Fitting an antibody to an S1 motif domain

How can one binding surface satisfy oily, acidic and basic side chains at once? That is the problem posed by this S1 motif domain-containing protein from Actinomycetes, where exposed hydrophobic residues lie beside charges of both signs. Burying the former is usually favorable, while burying the latter is costly unless they find polar partners.

Target sequence: MQQVGQIVRGRVTKLVPFGAFVRIEDRRDGFEGLVHNTELAAGQVDKPEDIVQVGDDLRVKIIDVDPKRRRITLSRKQAIAAG

Starting antibody Fv: VH: QVQLQQPGTELVKPGASVKLSCKASGYTFTRSGMHWVKQRPGQGLEWIGHIVPLLDHTNYNEKFKRMATLTVDKSSSTAYMQLSSLTSEDSAVYYCARASGPFFMELDYWGQGTSVTVSS VL: EIQMTQTTSSLSASLGDRVTISCRASQDISDFLNWYQQKPDGTVKLLIYYASKLESGVPSRFSGSGSGTDYSLTISNLEQEDIATYFCQQAYGSSSTFGGGTKLEIK

Here is the predicted structure of the unmutated complex.
């Protein structure tokens, strides 16, 4: 089971005004990942499409897991800072 | 087991400020967003804003941006909302509500609300 | 901001009935729509999230449907405890908004 603090790879599947949904590589359990605008890059991000587009492969850090709703909160900004 | 404790009432004079508290227990305080919602008597719900303690991130409804300030005390798992320059139109019940994660907007647990009355 | 309209402000039904409460958004909100129940004592509970997903612990007689701008909450087999006001909420925009509420009374 992937845990908070892990850096994983994923692919952007959908953009919404508040961020990017990401399918995490090597997961088949139906979990949805979200990278909120504030976690897409350092500095202010007004729209996710300024940083990423659907189909992009990203390295992202897991910052929260909600098993009940099968949701994961991710940070691209923190994954970049870690190298 | 998740609980959000709010004081029942606050009486405030016009023009003054009030700082409302919301003490959280039963979950990891820092990894959920804390939201605040206003309800005037017999009226609907208005979203005020939220704070994400893990990231010190705040986001406000533009309508409330000039009068509301959201803060947290992580050591006591307590969220605060300060309301300033109050008028009678600010008399309402103010709820705190926990979101299902840092940035998701499903408000899965609510406090009982604080009734704020602004009167001379 | 995104406006949420619940055209029916109050609604009366009998125990055992099936009722549908409607909610319309001023723009497409891509299923980022939640439903809440507020009891007369002020207690608020999440019922449905992401338009149609049932929150854990909520009776299965509650269901959500719709897409785009038009969403509905259906309550089947009404029970006395369902006396409440029901609110929709959009979670799509940068600023969330609620519908005006639909008060359900049981005769």
């Amino acid at each position: 089971m992937q845990q908070v603090g892990q850096i994983v790879r994923g692919r952007v599947t959908k953009l919404v005004p508040f961020g990017a949904f990401v399918r995490i590589e090597d997961r088949r359990d139906g979990f949805e990942g979200l990278v909120h605008n504030t976690e897409l890059a350092a500095g202010q991000v007004d729209k996710p499409e300024d940083i990423v587009q659907v189909g992009d492969d990203l390295r992202v850090k897991i910052i929260d897991v909600d098993p009940k709703r099968r949701r994961i909160t991710l940070s691209r900004k923190q994954a970049i800072a870690a190298g | 087991q998740v609980q959000l404790q709010q004081p029942g009432t606050e009486l405030v004079k016009p023009g003054a400020s009030v700082k409302l508290s919301c003490k959280a227990s039963g979950y990891t305080f820092t990894r959920s967003g804390m939201h605040w919602v206003k309800q005037r008597p017999g009226q609907g719900l208005e979203w005020i804003g939220h704070i994400v303690p893990l990231l010190d991130h705040t986001n406000y409804n533009e309508k409330f941006k000039r009068m509301a300030t959201l803060t947290v005390d992580k050591s006591s798992s307590t969220a605060y909302m300060q309301l300033s320059s109050l008028t009678s139109e600010d008399s309402a019940v103010y709820y705190c509500a926990r979101a299902s994660g840092p940035f998701f907007m499903e408000l899965d647990y609510w406090g009982q609300g604080t009734s704020v009355t602004v009167s001379s | 901001e995104i406006q949420m309209t619940q055209t029916t402000s109050s609604l009366s039904a009998s125990l055992g009935d099936r009722v549908t409460i409607s909610c319309r958004a001023s723009q497409d909100i891509s299923d980022f729509l939640n439903w809440y129940q507020q009891k007369p004592d002020g207690t608020v509970k999440l019922l449905i999230y992401y338009a149609s997903k049932l929150e854990s612990g909520v009776p299965s007689r509650f269901s959500g449907s719709g897409s785009g701008t038009d969403y509905s909450l259906t309550i089947s087999n009404l029970e006395q405890e369902d006396i409440a006001t029901y609110f929709c909420q959009q979670a799509y925009g940068s600023s969330s908004t609620f519908g005006g509420g639909t008060k359900l009374e049981i005769k």

All structures and binding outcomes here are computed, and none has been tested by experiment. Numbering runs sequentially along each chain, with no antibody scheme applied. Binder residues are marked heavy-chain or light-chain, and unmarked residues belong to the target. Each variant is built on and compared with the template, the best design so far, which at first is the starting Fv.

1. What does heavy-chain S100M do in CDR-H3? It comes out far behind in the prediction. The serine rests against the target's R69, whereas the methionine variant has no reliable pose. The longer side chain may not fit, though without a pose that remains an inference. The template stays.

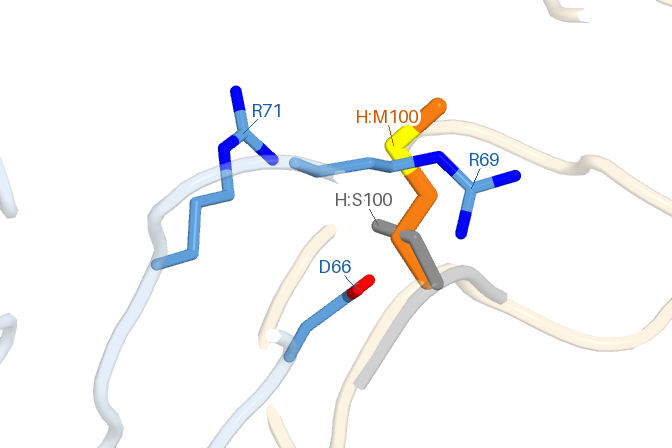
Heavy-chain S100M near the target's D66, R69 and R71, with the old side chain gray, the new one orange and target residues blue. Here and below, any dashes link polar atoms that lie close in one sampled model; the text counts only contacts that most of the models share.

2. How do heavy-chain L54R and D108R fare together? Predicted affinity is lower, so neither is kept. Heavy-chain L54 in CDR-H2 only grazes I63, while heavy-chain D108 in CDR-H3 forms a salt bridge with R69. The variant docks differently, with heavy-chain R54 hydrogen-bonding to the backbone of D50 and heavy-chain R108 near the like-charged R9. Reversing the charge that faces R69 plausibly unsettles the original pose.

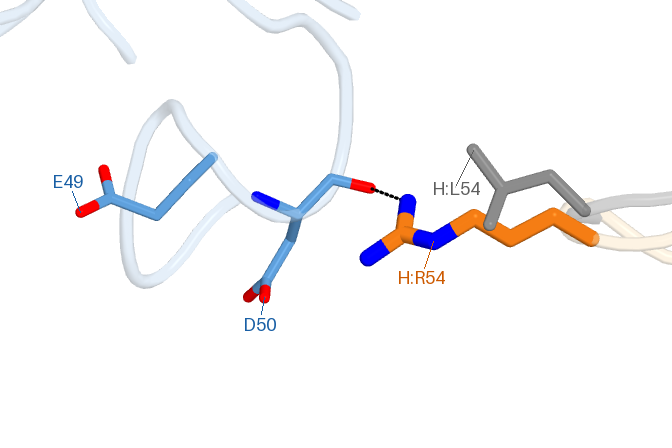
Heavy-chain L54R near the target's E49 and D50, with the old binder laid onto the new pose.

3. What about light-chain A91L in CDR-L3? The swap is predicted to be harmless, but no help. Alanine and leucine both just brush F18, so the added hydrophobic bulk apparently finds little to cover. The template keeps its alanine.

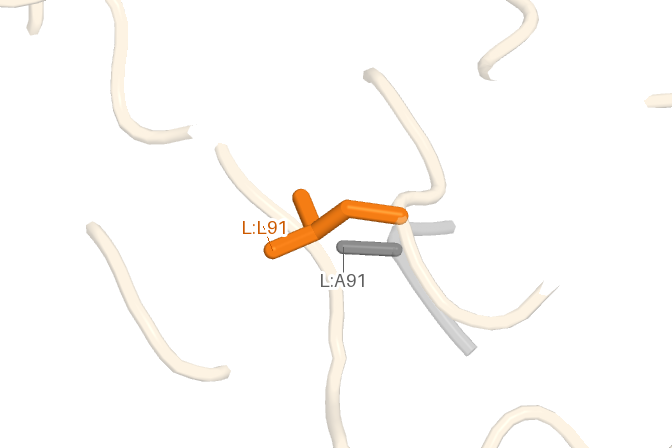
Light-chain A91L, with no target residue close enough to be drawn.

4. What happens with heavy-chain D108E plus light-chain E55K? The pair is predicted to diminish binding sharply and is dropped. In the template, heavy-chain D108 pairs with R69, and light-chain E55 in CDR-L2 pairs with K68 and R69. The variant has no dependable pose. Lysine facing this basic loop is the likelier culprit, but the lengthened acid could also contribute.

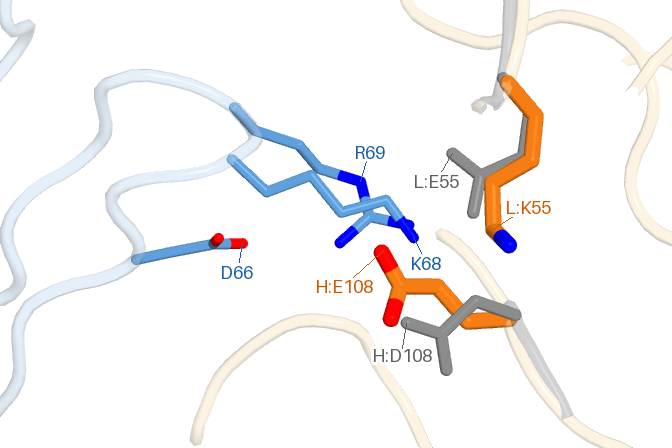
Heavy-chain D108E and light-chain E55K near the target's D66, K68 and R69, with the variant laid onto the earlier pose.

5. How does heavy-chain L55Q combine with light-chain F32L? Predicted affinity is about level, and the template stands. In CDR-H2, the glutamine replaces packing against E39 with hydrogen bonds to T38 and E39. In CDR-L1, the leucine keeps V16 and F21 but gives up F18. Elsewhere, light-chain Y50 reaches F21 and hydrogen bonds form to K14 and the backbone of V65, while light-chain E55 lets go of K68. Gains and losses seem to cancel.

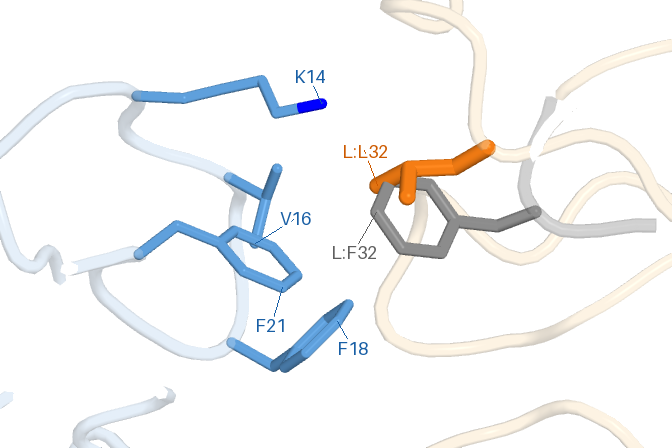
Light-chain F32L beside the target's K14, V16, F18 and F21.

6. What is the effect of heavy-chain F104L in CDR-H3? The variant is less likely to bind, by the model. Phenylalanine lies against both L34 and R71, but leucine retains only R71. New polar links from heavy-chain S100 and E106 to R69 do not compensate. The broad ring, which can cover a hydrophobic side chain and lie along an arginine, seems the better fit and is retained.

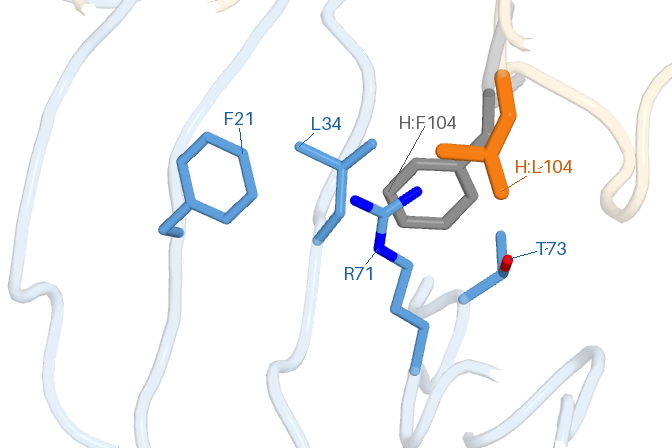
Heavy-chain F104L among the target's F21, L34, R71 and T73.

7. What follows from heavy-chain S100N with light-chain S30Q and Y92H? The trio comes out far behind in the prediction and is discarded. In the template, heavy-chain S100 meets R69, light-chain S30 skims K14, and light-chain Y92 covers V16 and P17. No trustworthy pose emerges for the variant. Crowding near R69 or poorer hydrophobic cover could be responsible, but these cannot be separated.

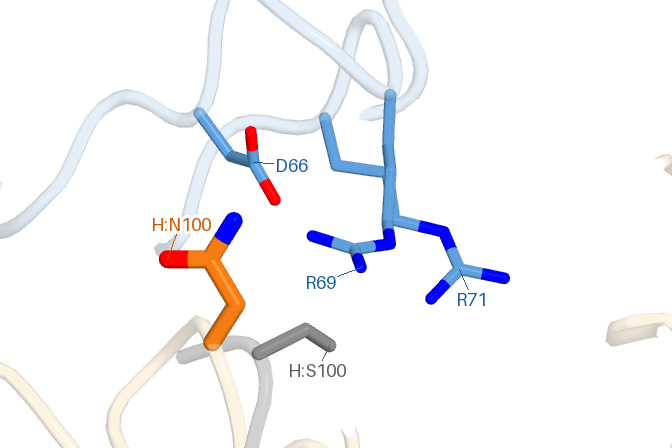
Heavy-chain S100N near the target's D66, R69 and R71, with the variant laid onto the earlier pose.

8. Where do heavy-chain L55P and light-chain F32Q and S56Q lead? Predicted affinity is much lower, leaving the template in place. The proline scarcely reaches E39, which the leucine packs against. Light-chain Q32 keeps F21 but loses V16 and F18, while light-chain Q56 touches K68 as the serine does. A polar amide probably suits the hydrophobic patch less than phenylalanine or leucine, although proline may also distort CDR-H2.

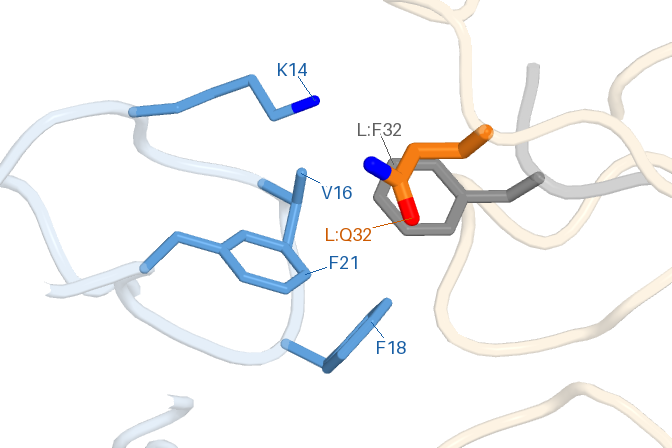
Light-chain F32Q beside the target's K14, V16, F18 and F21.

9. How do heavy-chain L55A and F103L perform? Together they are predicted to be very harmful, and neither is adopted. The alanine loses hold of E39. In CDR-H3, the phenylalanine spans H36, E39 and T73, whereas leucine reaches only H36. Heavy-chain R31 also stops packing on D64, and light-chain E55 loses K68. Shrinking both side chains seems to leave this area underfilled.

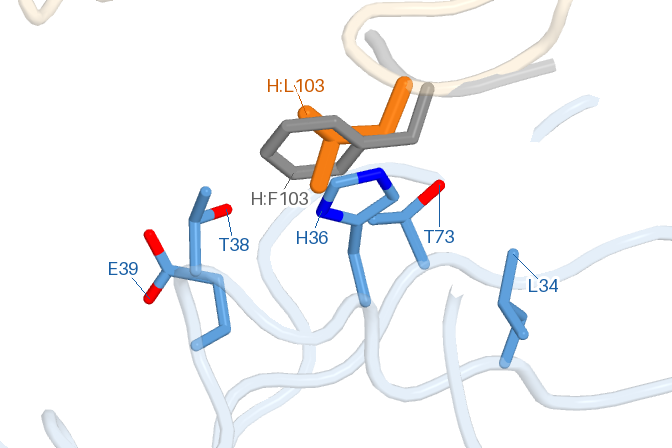
Heavy-chain F103L near the target's L34, H36, T38, E39 and T73.

10. What comes of heavy-chain L54G with F104V? This variant comes out behind in the prediction and is set aside. Glycine gives up a marginal contact with I63, and valine loses L34 and hardly touches R71. Salt bridges from heavy-chain R31 to D64 and light-chain E55 to K68 also disappear. The result agrees with variant 6 in suggesting that heavy-chain position 104 needs a ring, though the glycine may share the blame.

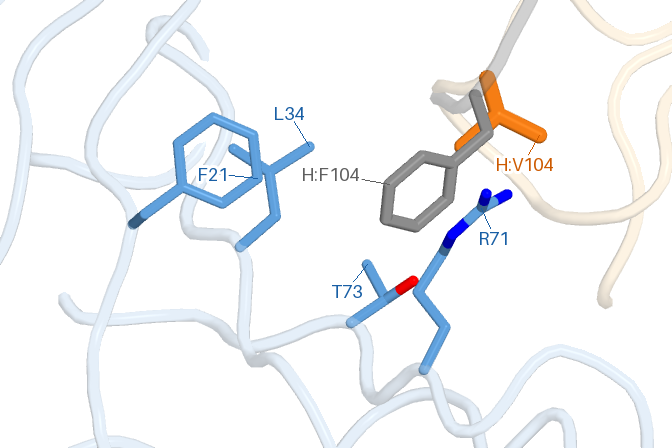
Heavy-chain F104V among the target's F21, L34, R71 and T73.

11. What does heavy-chain H57Y do in CDR-H2? It is predicted to boost binding. Histidine packs against T38 alone, while tyrosine covers H36 as well. The larger ring probably helps by extending the packing, with a hydroxyl that suits polar surroundings. This variant becomes the template.

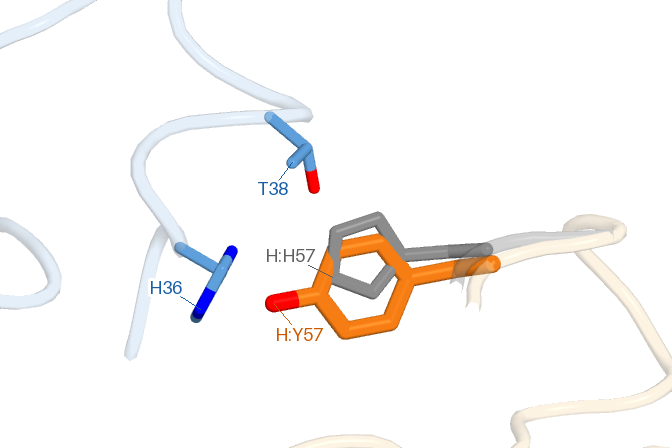
Heavy-chain H57Y beside the target's H36 and T38.

12. How does heavy-chain F103R fare? Predicted affinity is lower, so the phenylalanine remains. The ring sits on H36, E39 and T73, but the arginine leaves all of them and only grazes F18, L34 and R71. Heavy-chain D108 also stops packing against R69. Although E39 is acidic, this spot appears to favor a flat hydrophobic group over a flexible positive one.

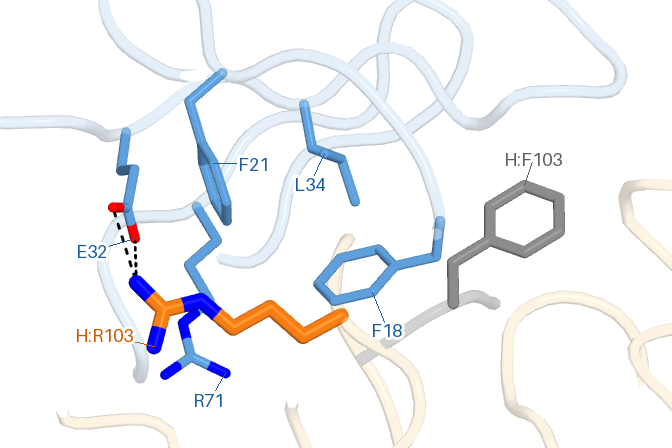
Heavy-chain F103R near the target's F18, F21, E32, L34 and R71, with the old binder laid onto the new pose.

13. What about heavy-chain P102G together with F104L? The variant is far less likely to bind, by the model, and is not kept. Proline rests on D64 and T73, while glycine makes no lasting contact. The pose shifts, letting the leucine reach F18 as well as L34 and R71, but heavy-chain F103 loses E39. The leucine swap alone is unfavorable in variant 6, and losing proline's rigidity may compound the damage by loosening CDR-H3.

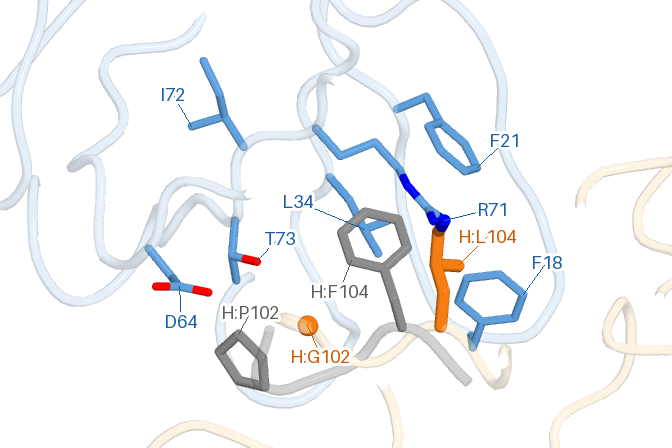
Heavy-chain P102G and F104L near the target's F18, F21, L34, D64, R71 and T73.

14. What results from heavy-chain S100H? It is predicted to diminish binding greatly, and the serine stays. Histidine keeps the packing against R69 and adds hydrogen bonds to R69 and R71. However, heavy-chain F103 loses E39, light-chain F32 trades F18 for K14, and light-chain Y49 moves from R69 to R71. Together with the methionine and asparagine variants, this suggests that a larger residue here disturbs the wider fit, whatever bonds it makes.

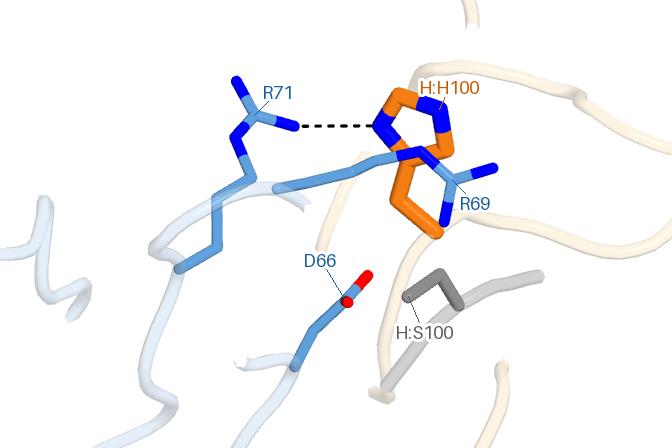
Heavy-chain S100H beside the target's D66, R69 and R71.

15. How do light-chain Y49F, E55W and S56T act together? Predicted affinity is far lower, and the template holds. The framework tyrosine packs against R69, but phenylalanine merely brushes R71. In CDR-L2, tryptophan lies against R69 without the glutamate's salt bridges to K68 and R69, and threonine loses a faint contact with K68. As in variant 4, removing an acid from beside the basic loop is a plausible cause, though not an isolated one.

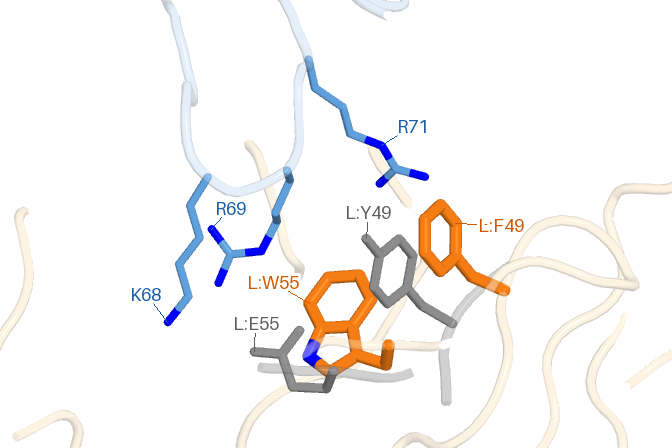
Light-chain E55W and Y49F near the target's K68, R69 and R71.

16. What do heavy-chain L54F and G101S bring? The pair is predicted to be helpful and enters the template. Phenylalanine packs against I63, which leucine only grazes. In CDR-H3, glycine barely meets D64, whereas serine hydrogen-bonds to D66 and R71 through its hydroxyl and to D66 through its backbone. Heavy-chain L55 moves from E39 to I63, heavy-chain F104 gains F21, and heavy-chain P102 loses T73. Hydrophobic cover and new hydrogen bonds could each account for the gain.

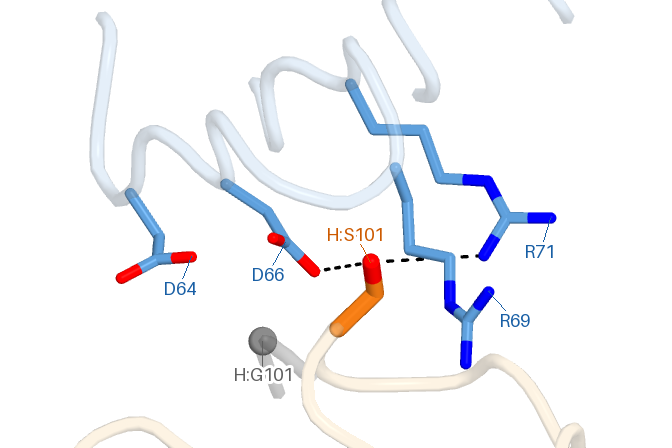
Heavy-chain G101S near the target's D64, D66, R69 and R71.

17. What happens with heavy-chain S101T and E106D plus light-chain S94T? The variant comes out ahead in the prediction, and all three swaps are kept. Heavy-chain T101 preserves the serine's hydrogen bonds and also packs against D66 and R71. Heavy-chain E106 pairs with R71 alone, but the shorter aspartate bridges R69 too. In CDR-L3, light-chain T94 settles on P17 and F18, where serine has no stable contact. Each swap adds contacts while keeping its polar group, so none can be singled out.

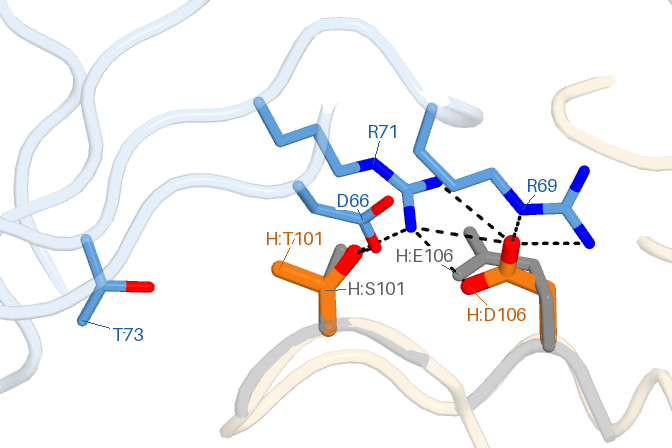
Heavy-chain S101T and E106D near the target's D66, R69, R71 and T73.

Variant 17 is the best design overall, with a confidently modelled interface and much higher predicted affinity than the start. It carries heavy-chain L54F, H57Y, G101T and E106D, and light-chain S94T.

Final sequence: VH: QVQLQQPGTELVKPGASVKLSCKASGYTFTRSGMHWVKQRPGQGLEWIGHIVPFLDYTNYNEKFKRMATLTVDKSSSTAYMQLSSLTSEDSAVYYCARASTPFFMDLDYWGQGTSVTVSS VL: EIQMTQTTSSLSASLGDRVTISCRASQDISDFLNWYQQKPDGTVKLLIYYASKLESGVPSRFSGSGSGTDYSLTISNLEQEDIATYFCQQAYGTSSTFGGGTKLEIK

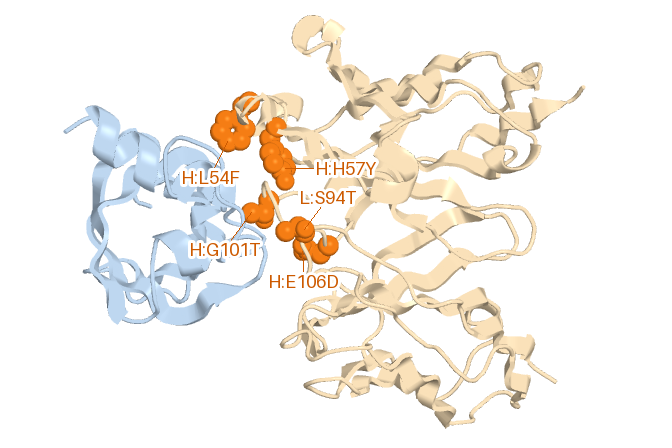
The whole final complex, with the target pale blue, the binder pale orange and side chains that differ from the start as orange spheres.

What does this target want from a binder? The predictions favor aromatic cover for its central face: heavy-chain F103 on H36 and T73, heavy-chain F104 on F21, L34 and R71, and heavy-chain Y57 on H36 and T38. The patch of V16, P17, F18 and F21 takes light-chain F32, Y92 and T94, with leucine tolerated at light-chain position 32 in one combination.

For the charged region, they favor acids at heavy-chain positions 106 and 108 and light-chain position 55, facing K68, R69 and R71, with heavy-chain R31 opposite D64. Between these, CDR-H3 does best with a small serine at 100, a hydroxyl-bearing threonine at 101 linking D66 and R71, and proline at 102. Several of these preferences rest on combined swaps and are less certain.

The predictions argue against enlarging heavy-chain S100, replacing the rings of heavy-chain F103 and F104 with smaller or charged groups, and exchanging the acids that face the basic loop for positive or bulky neutral residues. New hydrogen bonds appear worthwhile only when the surrounding fit survives.